# Editing a nanobody against a GNAT family acetyltransferase

The target is a GNAT family acetyltransferase from Paenibacillus.

Target sequence: MNDQLVLSNPSIELKDSYLSFYQEWKQSGEDMVPWVIEKDPENFEDMITWLNNNKQGMNTNGFVANSTYWLVANQIVVGAVNIRHELTDKLFHSGGHIGYGIRPSERWKGYAKELLRLALLKSKRLGILKVLF

Starting nanobody, numbered sequentially along the chain: QVQLQESGGGLVQAGGSLRLSCAASGTLDLIIAMGWYRQAPGKERELVASILLGGITNYADSVKGRFTISRDNAKNTVYLQMNSLKPEDTAVYYCAVLVGRGRSVDDTETYWGQGTQVTVSS

Structure prediction before any mutation:
Amino acid sequence: MNDQLVLSNPSIELKDSYLSFYQEWKQSGEDMVPWVIEKDPENFEDMITWLNNNKQGMNTNGFVANSTYWLVANQIVVGAVNIRHELTDKLFHSGGHIGYGIRPSERWKGYAKELLRLALLKSKRLGILKVLF
Amino acid sequence: QVQLQESGGGLVQAGGSLRLSCAASGTLDLIIAMGWYRQAPGKERELVASILLGGITNYADSVKGRFTISRDNAKNTVYLQMNSLKPEDTAVYYCAVLVGRGRSVDDTETYWGQGTQVTVSS
Repeated sequence: MNDQLVLSNPSIELKDSYLSFYQEWKQSGEDMVPWVIEKDPENFEDMITWLNNNKQGMNTNGFVANSTYWLVANQIVVGAVNIRHELTDKLFHSGGHIGYGIRPSERWKGYAKELLRLALLKSKRLGILKVLF
Repeated sequence: QVQLQESGGGLVQAGGSLRLSCAASGTLDLIIAMGWYRQAPGKERELVASILLGGITNYADSVKGRFTISRDNAKNTVYLQMNSLKPEDTAVYYCAVLVGRGRSVDDTETYWGQGTQVTVSS
């Protein structure tokens, strides 16, 4: 069966799948990547609002504006990507930075490559992909 | 670890052409981008051209229409075709390769070539 992969905005319609994704990461004991998935989703609407505020640069932790997307396979959240809109001095010296991760149980299926391909295309369309490295 | 083998630089008269090559080998989990930077004496390093996963290209304004970046995926090699060269293109050209290490810590690593001198005489 052909996996249909889409890059989705975080949304309430995906709540149950995202909670399963979050719990899997949490139970794995691995660092949660990208960093935004560490945000506790217990109040799911608050998490969505927080992610939307990040797009506008309205966050309390000093990060530049950043966008988060979920990689969805057949209606299941399998990965996430976070794209910073601007380069800081640190990012400029080490190149552009796109954080990404695939849930542990869905690795080794080529999803990371497709996630990055879709994220790079989205970043170009949004005009935030100026220098990667 | 990753190794970059650069070639193709040299001395050329204005209006001439050169083709740079950079072959990447080693542990190449996921190549996110390949490209070329240049640095002229007394100037900061600047992006010349890059080609990303998915075929997305980017060019510095000063080289658009004259330079073409391309990639041979089977050989993990990036090429920079430089046409209509001008004295201001004189610089050391550095290959750069951005590799994704998508495991439990998603970070990227950038590998740089040793640099290839390009000199354009008038």

All structures and changes in binding described here are computational predictions, and none has been checked by experiment.

## D106T

Q: What happens when D106T removes a negative charge from the binder's CDR3 loop?

A: The candidate underperforms in silico. Asp106 only grazes the target's His97, yet with threonine no reliable pose emerges. So faint a contact does not explain the loss.

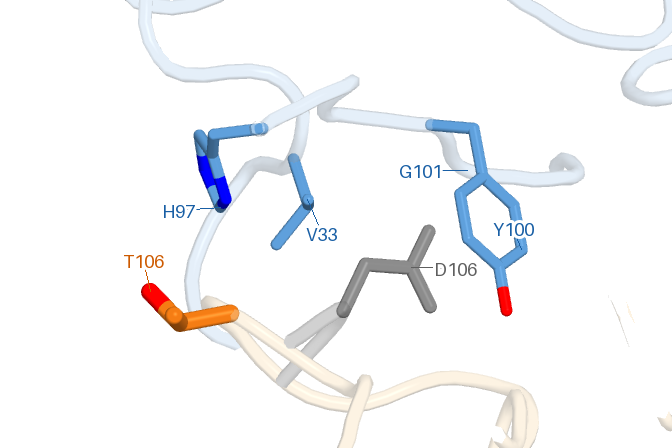
D106T overlaid on the earlier design's pose near target Val33, His97 and Tyr100, with the old side chain gray, the new one orange and target residues blue. In every panel, a dashed line is a polar contact in that particular model; some don't hold up in repeat predictions, and the text doesn't count them.

## T108L

Q: How does a more hydrophobic CDR3 fare with T108L?

A: Computed binding stays about level. Thr108 brushes the target's Gly96 and His97, while leucine rests against target Tyr100 in a shifted pose. The new packing brings no net benefit, and the starting design remains the current lead.

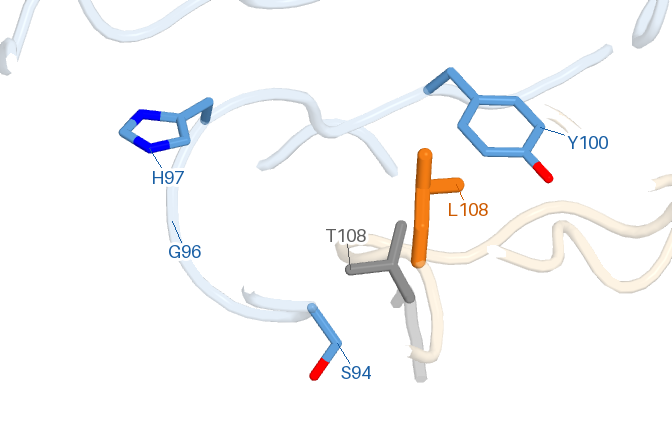
T108L beside target Gly96, His97 and Tyr100.

## V105A

Q: What does trimming a CDR3 side chain with V105A do?

A: The candidate ties by the score and is set aside. Valine and alanine both hardly reach the target's Val33, so the trimming probably sacrifices little. Binder Ala33, Tyr37 and Ser50 gain packing on target Phe92 without changing the result.

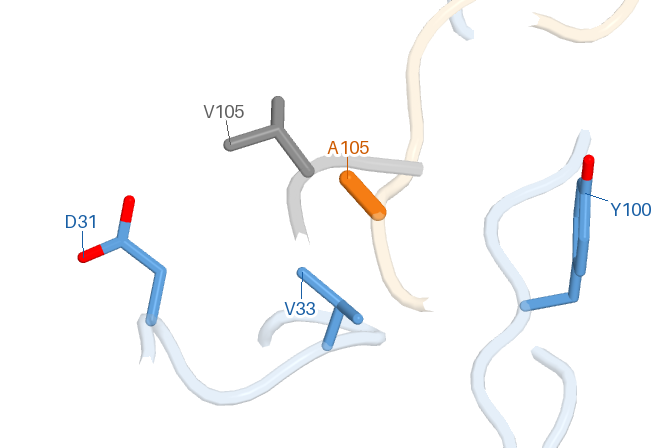
V105A near target Asp31, Val33 and Tyr100.

## R101G

Q: What if R101G removes a long, charged side chain from CDR3?

A: It performs about the same in silico and is not kept. Arg101 skims the target's Tyr100, whereas glycine hydrogen-bonds to it through its backbone. The pose moves and binder Leu47 meets target Phe133. The arginine seems dispensable.

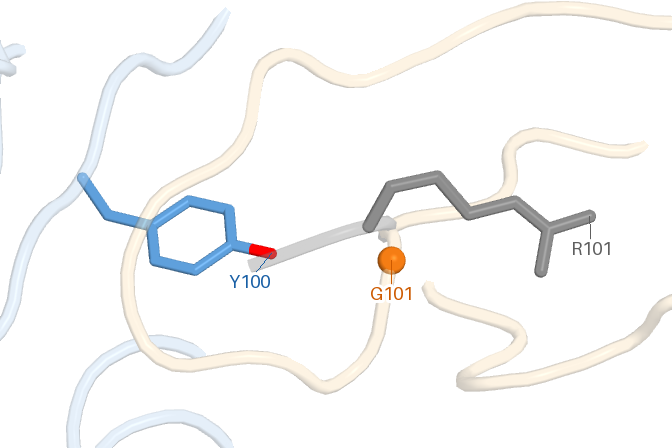
R101G next to target Tyr100.

## T110I

Q: How does T110I, late in CDR3, compare with the current lead?

A: The two are level by the score, so threonine stays. Isoleucine turns a glancing contact with the target's Ser94 into packing on Ser94 and Gly95, and binder Tyr37 gains a hydrogen bond to the backbone of target Val131. Extra contacts need not mean better predicted binding.

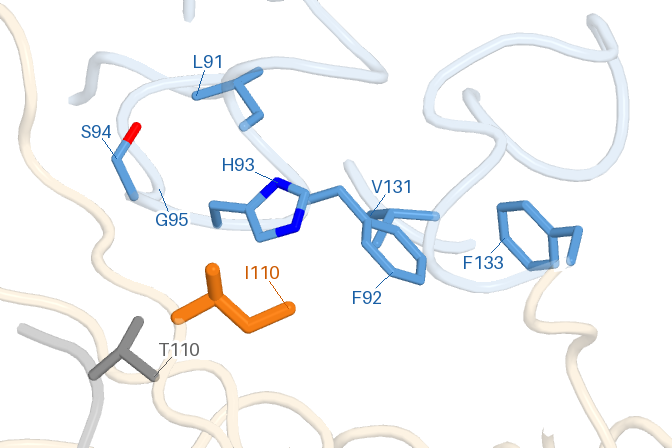
T110I with target Phe92, Ser94, Gly95 and Val131.

## G102W

Q: What follows when G102W puts a large ring into CDR3?

A: Computed binding goes down. Gly102 hydrogen-bonds through its backbone to the target's Tyr100, and the tryptophan variant has no dependable pose. The ring may not fit so close to the target, or the loop may need glycine's backbone freedom.

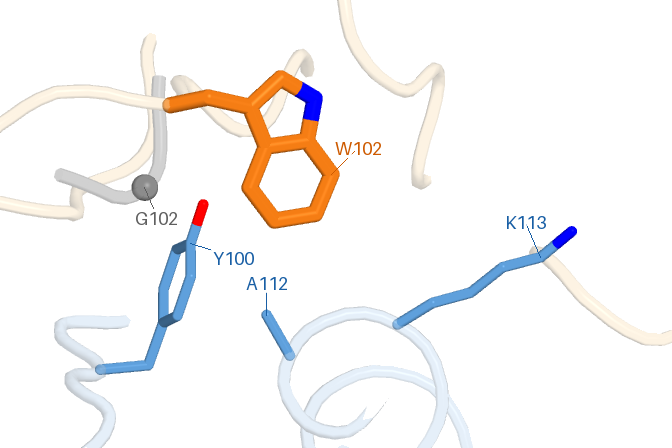
G102W near target Tyr100, Ala112 and Lys113.

## L53S

Q: What is the effect of L53S, a small polar substitution in CDR2?

A: The candidate is far inferior by the score. Leu53 lies against Lys113, Leu116 and Arg117 on a target helix, and with serine the complex cannot be placed confidently. Lysine and arginine have long hydrocarbon stems, so this patch probably wants a hydrophobic partner despite its charges.

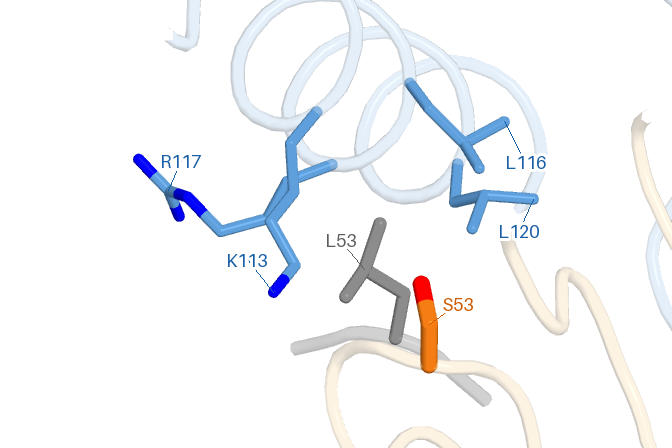
L53S facing target Lys113, Leu116, Arg117 and Leu120.

## R103Y

Q: How does R103Y, exchanging charge for an aromatic ring in CDR3, turn out?

A: It outperforms in silico and becomes the current lead. Arg103 scarcely meets the target's Trp108. Tyrosine packs against target Ile102, Arg107 and Trp108 and forms a backbone-to-backbone hydrogen bond with Ile102. Binder Arg101 and Val105 also gain backbone hydrogen bonds to target Tyr100. The ring plausibly anchors CDR3 along this target strand, and suits Arg107 better than another positive charge would.

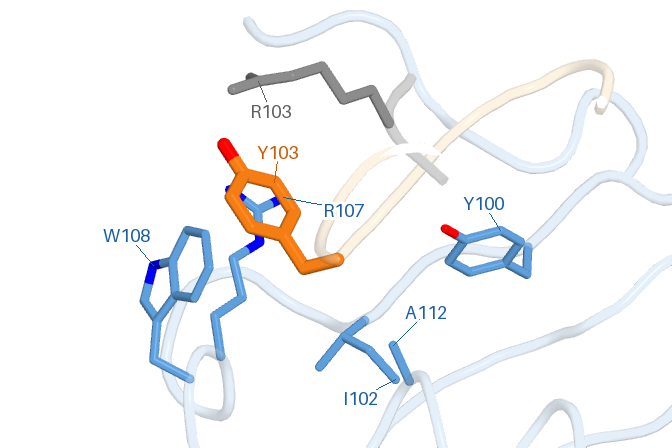
R103Y with target Ile102, Arg107 and Trp108, the old binder overlaid on the new pose.

## L30R

Q: With Tyr103 in the binder, what does L30R do in CDR1?

A: Computed binding drops. Leu30 packs on the target's Lys113 and Leu116, but arginine keeps only Leu116. A positive charge is probably a poor neighbour for that lysine.

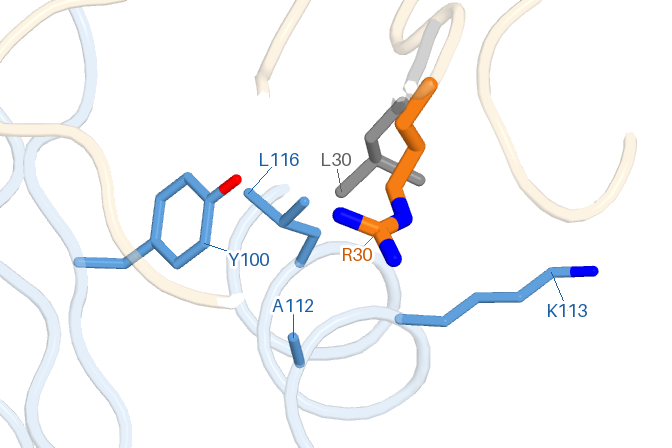
L30R beside target Lys113 and Leu116.

## I32H

Q: How does CDR1 respond to I32H?

A: The candidate underperforms badly in silico. Ile32 sits against the target's Leu116 and Leu120, and histidine leaves no credible pose. A flat, polar ring seems ill suited to a pair of leucines.

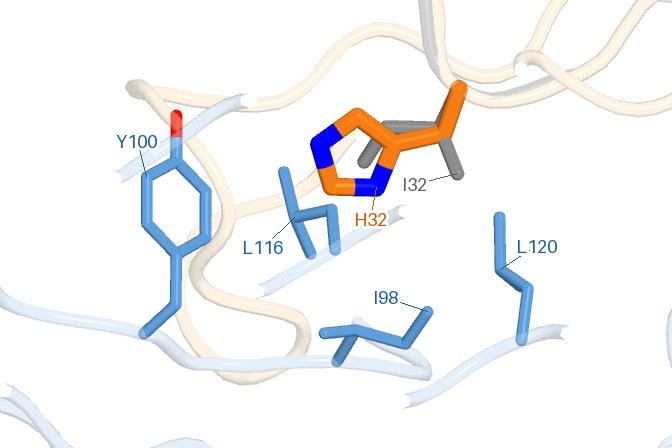
I32H overlaid on the earlier design's pose near target Leu116 and Leu120.

## G54E

Q: What comes of adding a negative charge to CDR2 with G54E?

A: The result is inferior by the score. Gly54 only brushes the target's Arg117, while glutamate forms a salt bridge with it and packs on both Arg117 and Leu121. However, binder Leu53 loses target Leu116, and binder Ile56 loses target Leu120. That hydrophobic packing appears to be worth more than the ion pair.

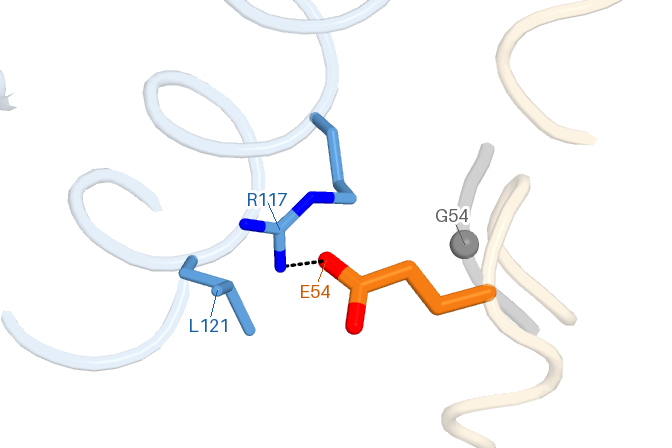
G54E with target Arg117 and Leu121.

## I32R

Q: What about a long, flexible side chain in CDR1, with I32R?

A: Computed binding falls steeply. Ile32's packing on target Leu116 and Leu120 again gives way to an uncertain pose. Histidine and arginine differ in shape but are both polar, which suggests this position needs a nonpolar residue.

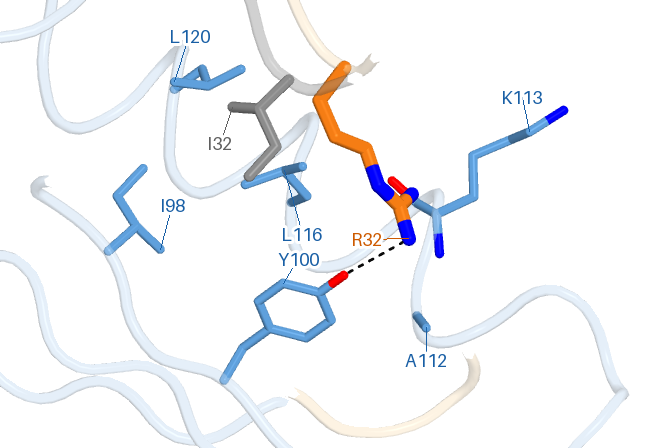
I32R near target Lys113, Leu116 and Leu120.

## Y103G

Q: What happens when Y103G strips the ring from CDR3?

A: The candidate is much inferior by the score, and no reliable pose remains. Glycine could in principle keep the backbone bond to target Ile102, but it cannot replace tyrosine's packing on Ile102, Arg107 and Trp108. Together with the arginine result, this points to the ring as the anchor.

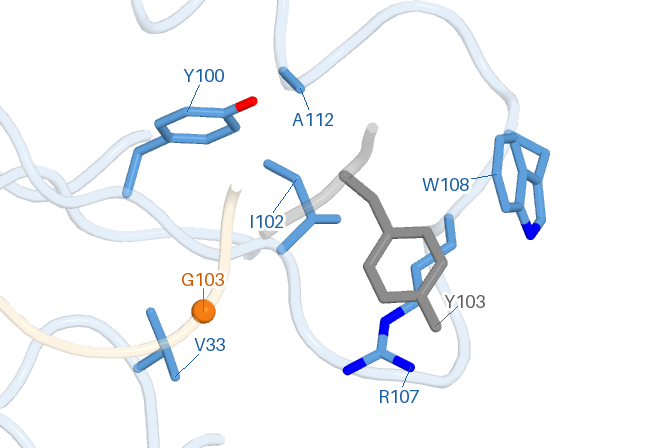
Y103G overlaid on the earlier design's pose near target Ile102, Arg107 and Trp108.

## V105S

Q: How does a hydroxyl group in CDR3 fare with V105S?

A: Computed binding goes up, making this the current lead. Serine keeps valine's packing and backbone pairing with the target's Tyr100, adds a side-chain hydrogen bond to that residue's backbone, and packs on target Phe92 and Gly99.

The pose shifts too: binder Ile32 and Leu52 gain packing, while binder Leu30, Arg101 and Asp106 lose contacts. The hydroxyl is a likely contributor, since alanine only tied, although that was before the binder had Tyr103.

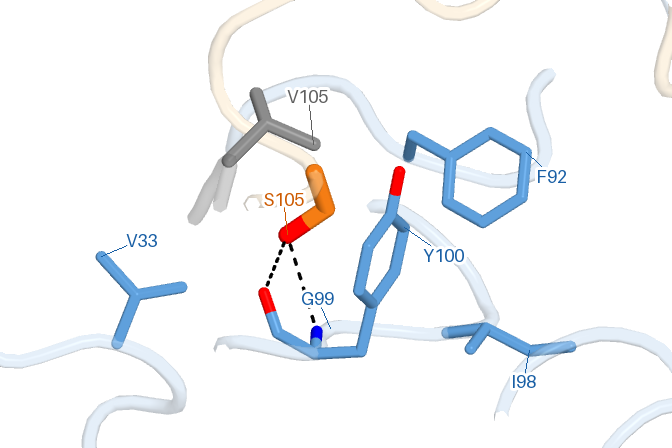
V105S with target Phe92, Gly99 and Tyr100.

## D106V

Q: With Tyr103 and Ser105 in the binder, what does D106V do?

A: Computed binding is essentially unchanged, and aspartate stays. Asp106 now lies near the like charge of the target's Asp31. Valine removes that pairing but only skims target Val33, Ile98 and Gly99. As the pose moves, binder Tyr37 gains target Val131 and loses Phe133. Neither valine here nor threonine earlier gains from removing the charge.

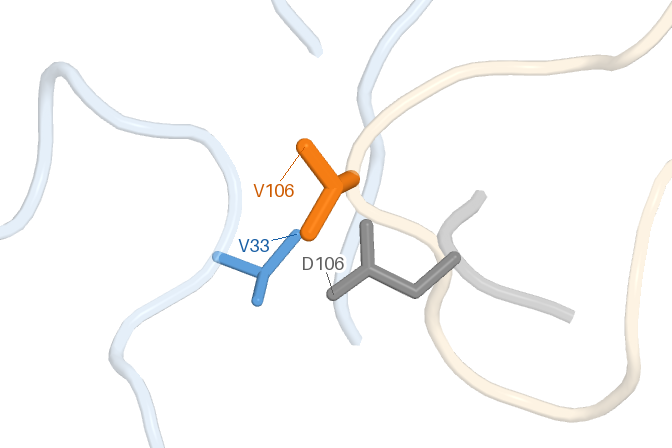
D106V beside target Val33.

## R101G

Q: How does R101G fare in the present CDR3?

A: It is superior by the score and becomes the current lead. Arg101 has no lasting target contact in this setting, and glycine restores a backbone hydrogen bond to target Tyr100. In the shifted pose, binder Leu30 gains target Ala112, while Ile32 and Leu52 give up their recent gains.

The same edit made this bond earlier and only tied. Glycine's flexibility may pay off only once the binder's Tyr103 and Ser105 hold the loop.

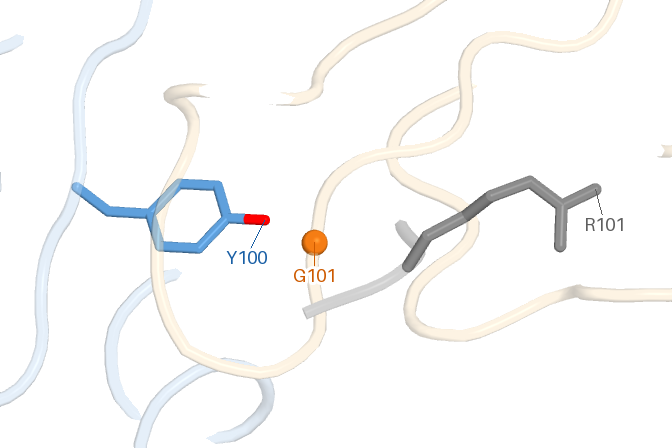
R101G alongside target Tyr100.

## S104G

Q: What does another CDR3 glycine, from S104G, bring?

A: Computed binding declines. Ser104's backbone hydrogen bond to the target's Tyr100 gives way to faint contacts with Val33, Tyr100 and Gly101. Binder Ser105 also loses its side-chain bond and its packing on target Gly99 and Tyr100, and new contacts from binder Asp106 to target Pro34 and Trp35 do not compensate. The loop may have become too loose.

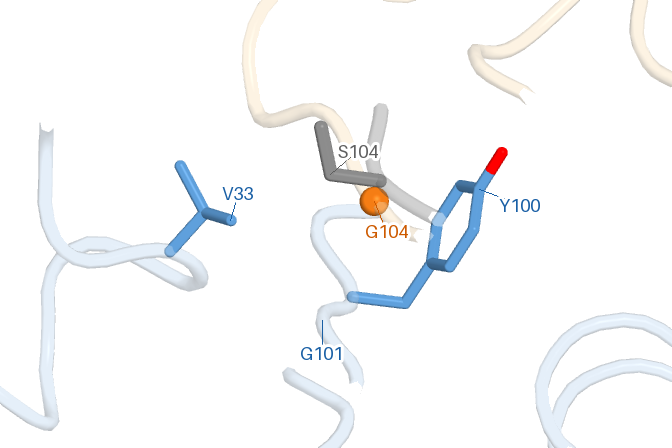
S104G near target Val33, Tyr100 and Gly101.

## T108Y

Q: What does an aromatic side chain do in CDR3 with T108Y?

A: It underperforms in silico. Thr108 just grazes the target's Gly95, while tyrosine packs on Gly95 and Tyr100 and hydrogen-bonds to the backbone of Ile98. These contacts do not explain the decline. As with leucine earlier, reaching target Tyr100 from here brings no advantage.

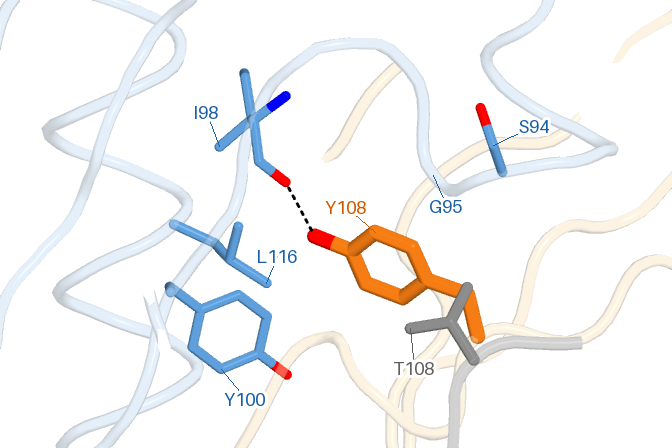
T108Y with target Gly95, Ile98 and Tyr100.

## The final design

The best design carries R103Y, V105S and R101G. It far outperforms the starting nanobody in silico, and its interface is predicted with confidence.

Final sequence: QVQLQESGGGLVQAGGSLRLSCAASGTLDLIIAMGWYRQAPGKERELVASILLGGITNYADSVKGRFTISRDNAKNTVYLQMNSLKPEDTAVYYCAVLVGGGYSSDDTETYWGQGTQVTVSS

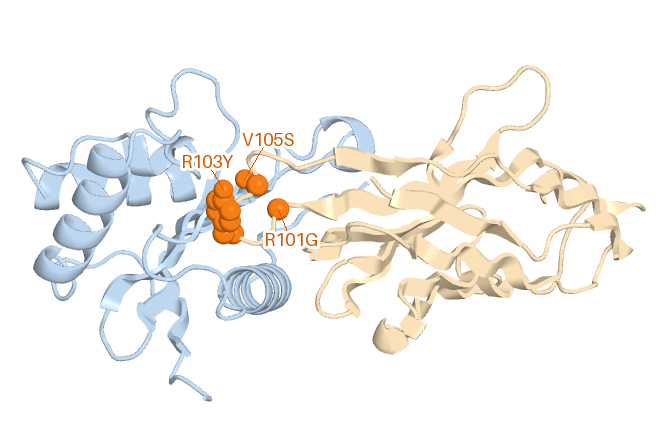
The final complex, with the target pale blue, the binder pale orange and the side chains that differ from the start as orange spheres.

## What this target wants from a binder

The predictions favor hydrophobic side chains against the target helix spanning Ala112 to Lys124. Binder Leu30, Ile32, Leu52, Leu53 and Ile56 cover it, and every polar replacement tried at 30, 32 or 53 lowers computed binding.

Along the target strand around Tyr100, the predictions favor a CDR3 that bonds through its backbone. That means glycine at binder positions 101 and 102, serine at 104, a serine at 105 whose hydroxyl reaches the target backbone, and an aromatic anchor at 103 against target Arg107 and Trp108.

In the final model, binder Ala33, Tyr37, Ser50, Ala96, Leu98, Thr110 and Trp112 also gather around target Phe92. Only position 110 among them was edited, so their individual worth is uncertain.

The predictions argue against large rings at binder positions 102 and 108, glycine at 103 or 104, and a salt bridge from 54 that costs hydrophobic packing. An edit that ties can be worth revisiting once its neighbours have changed.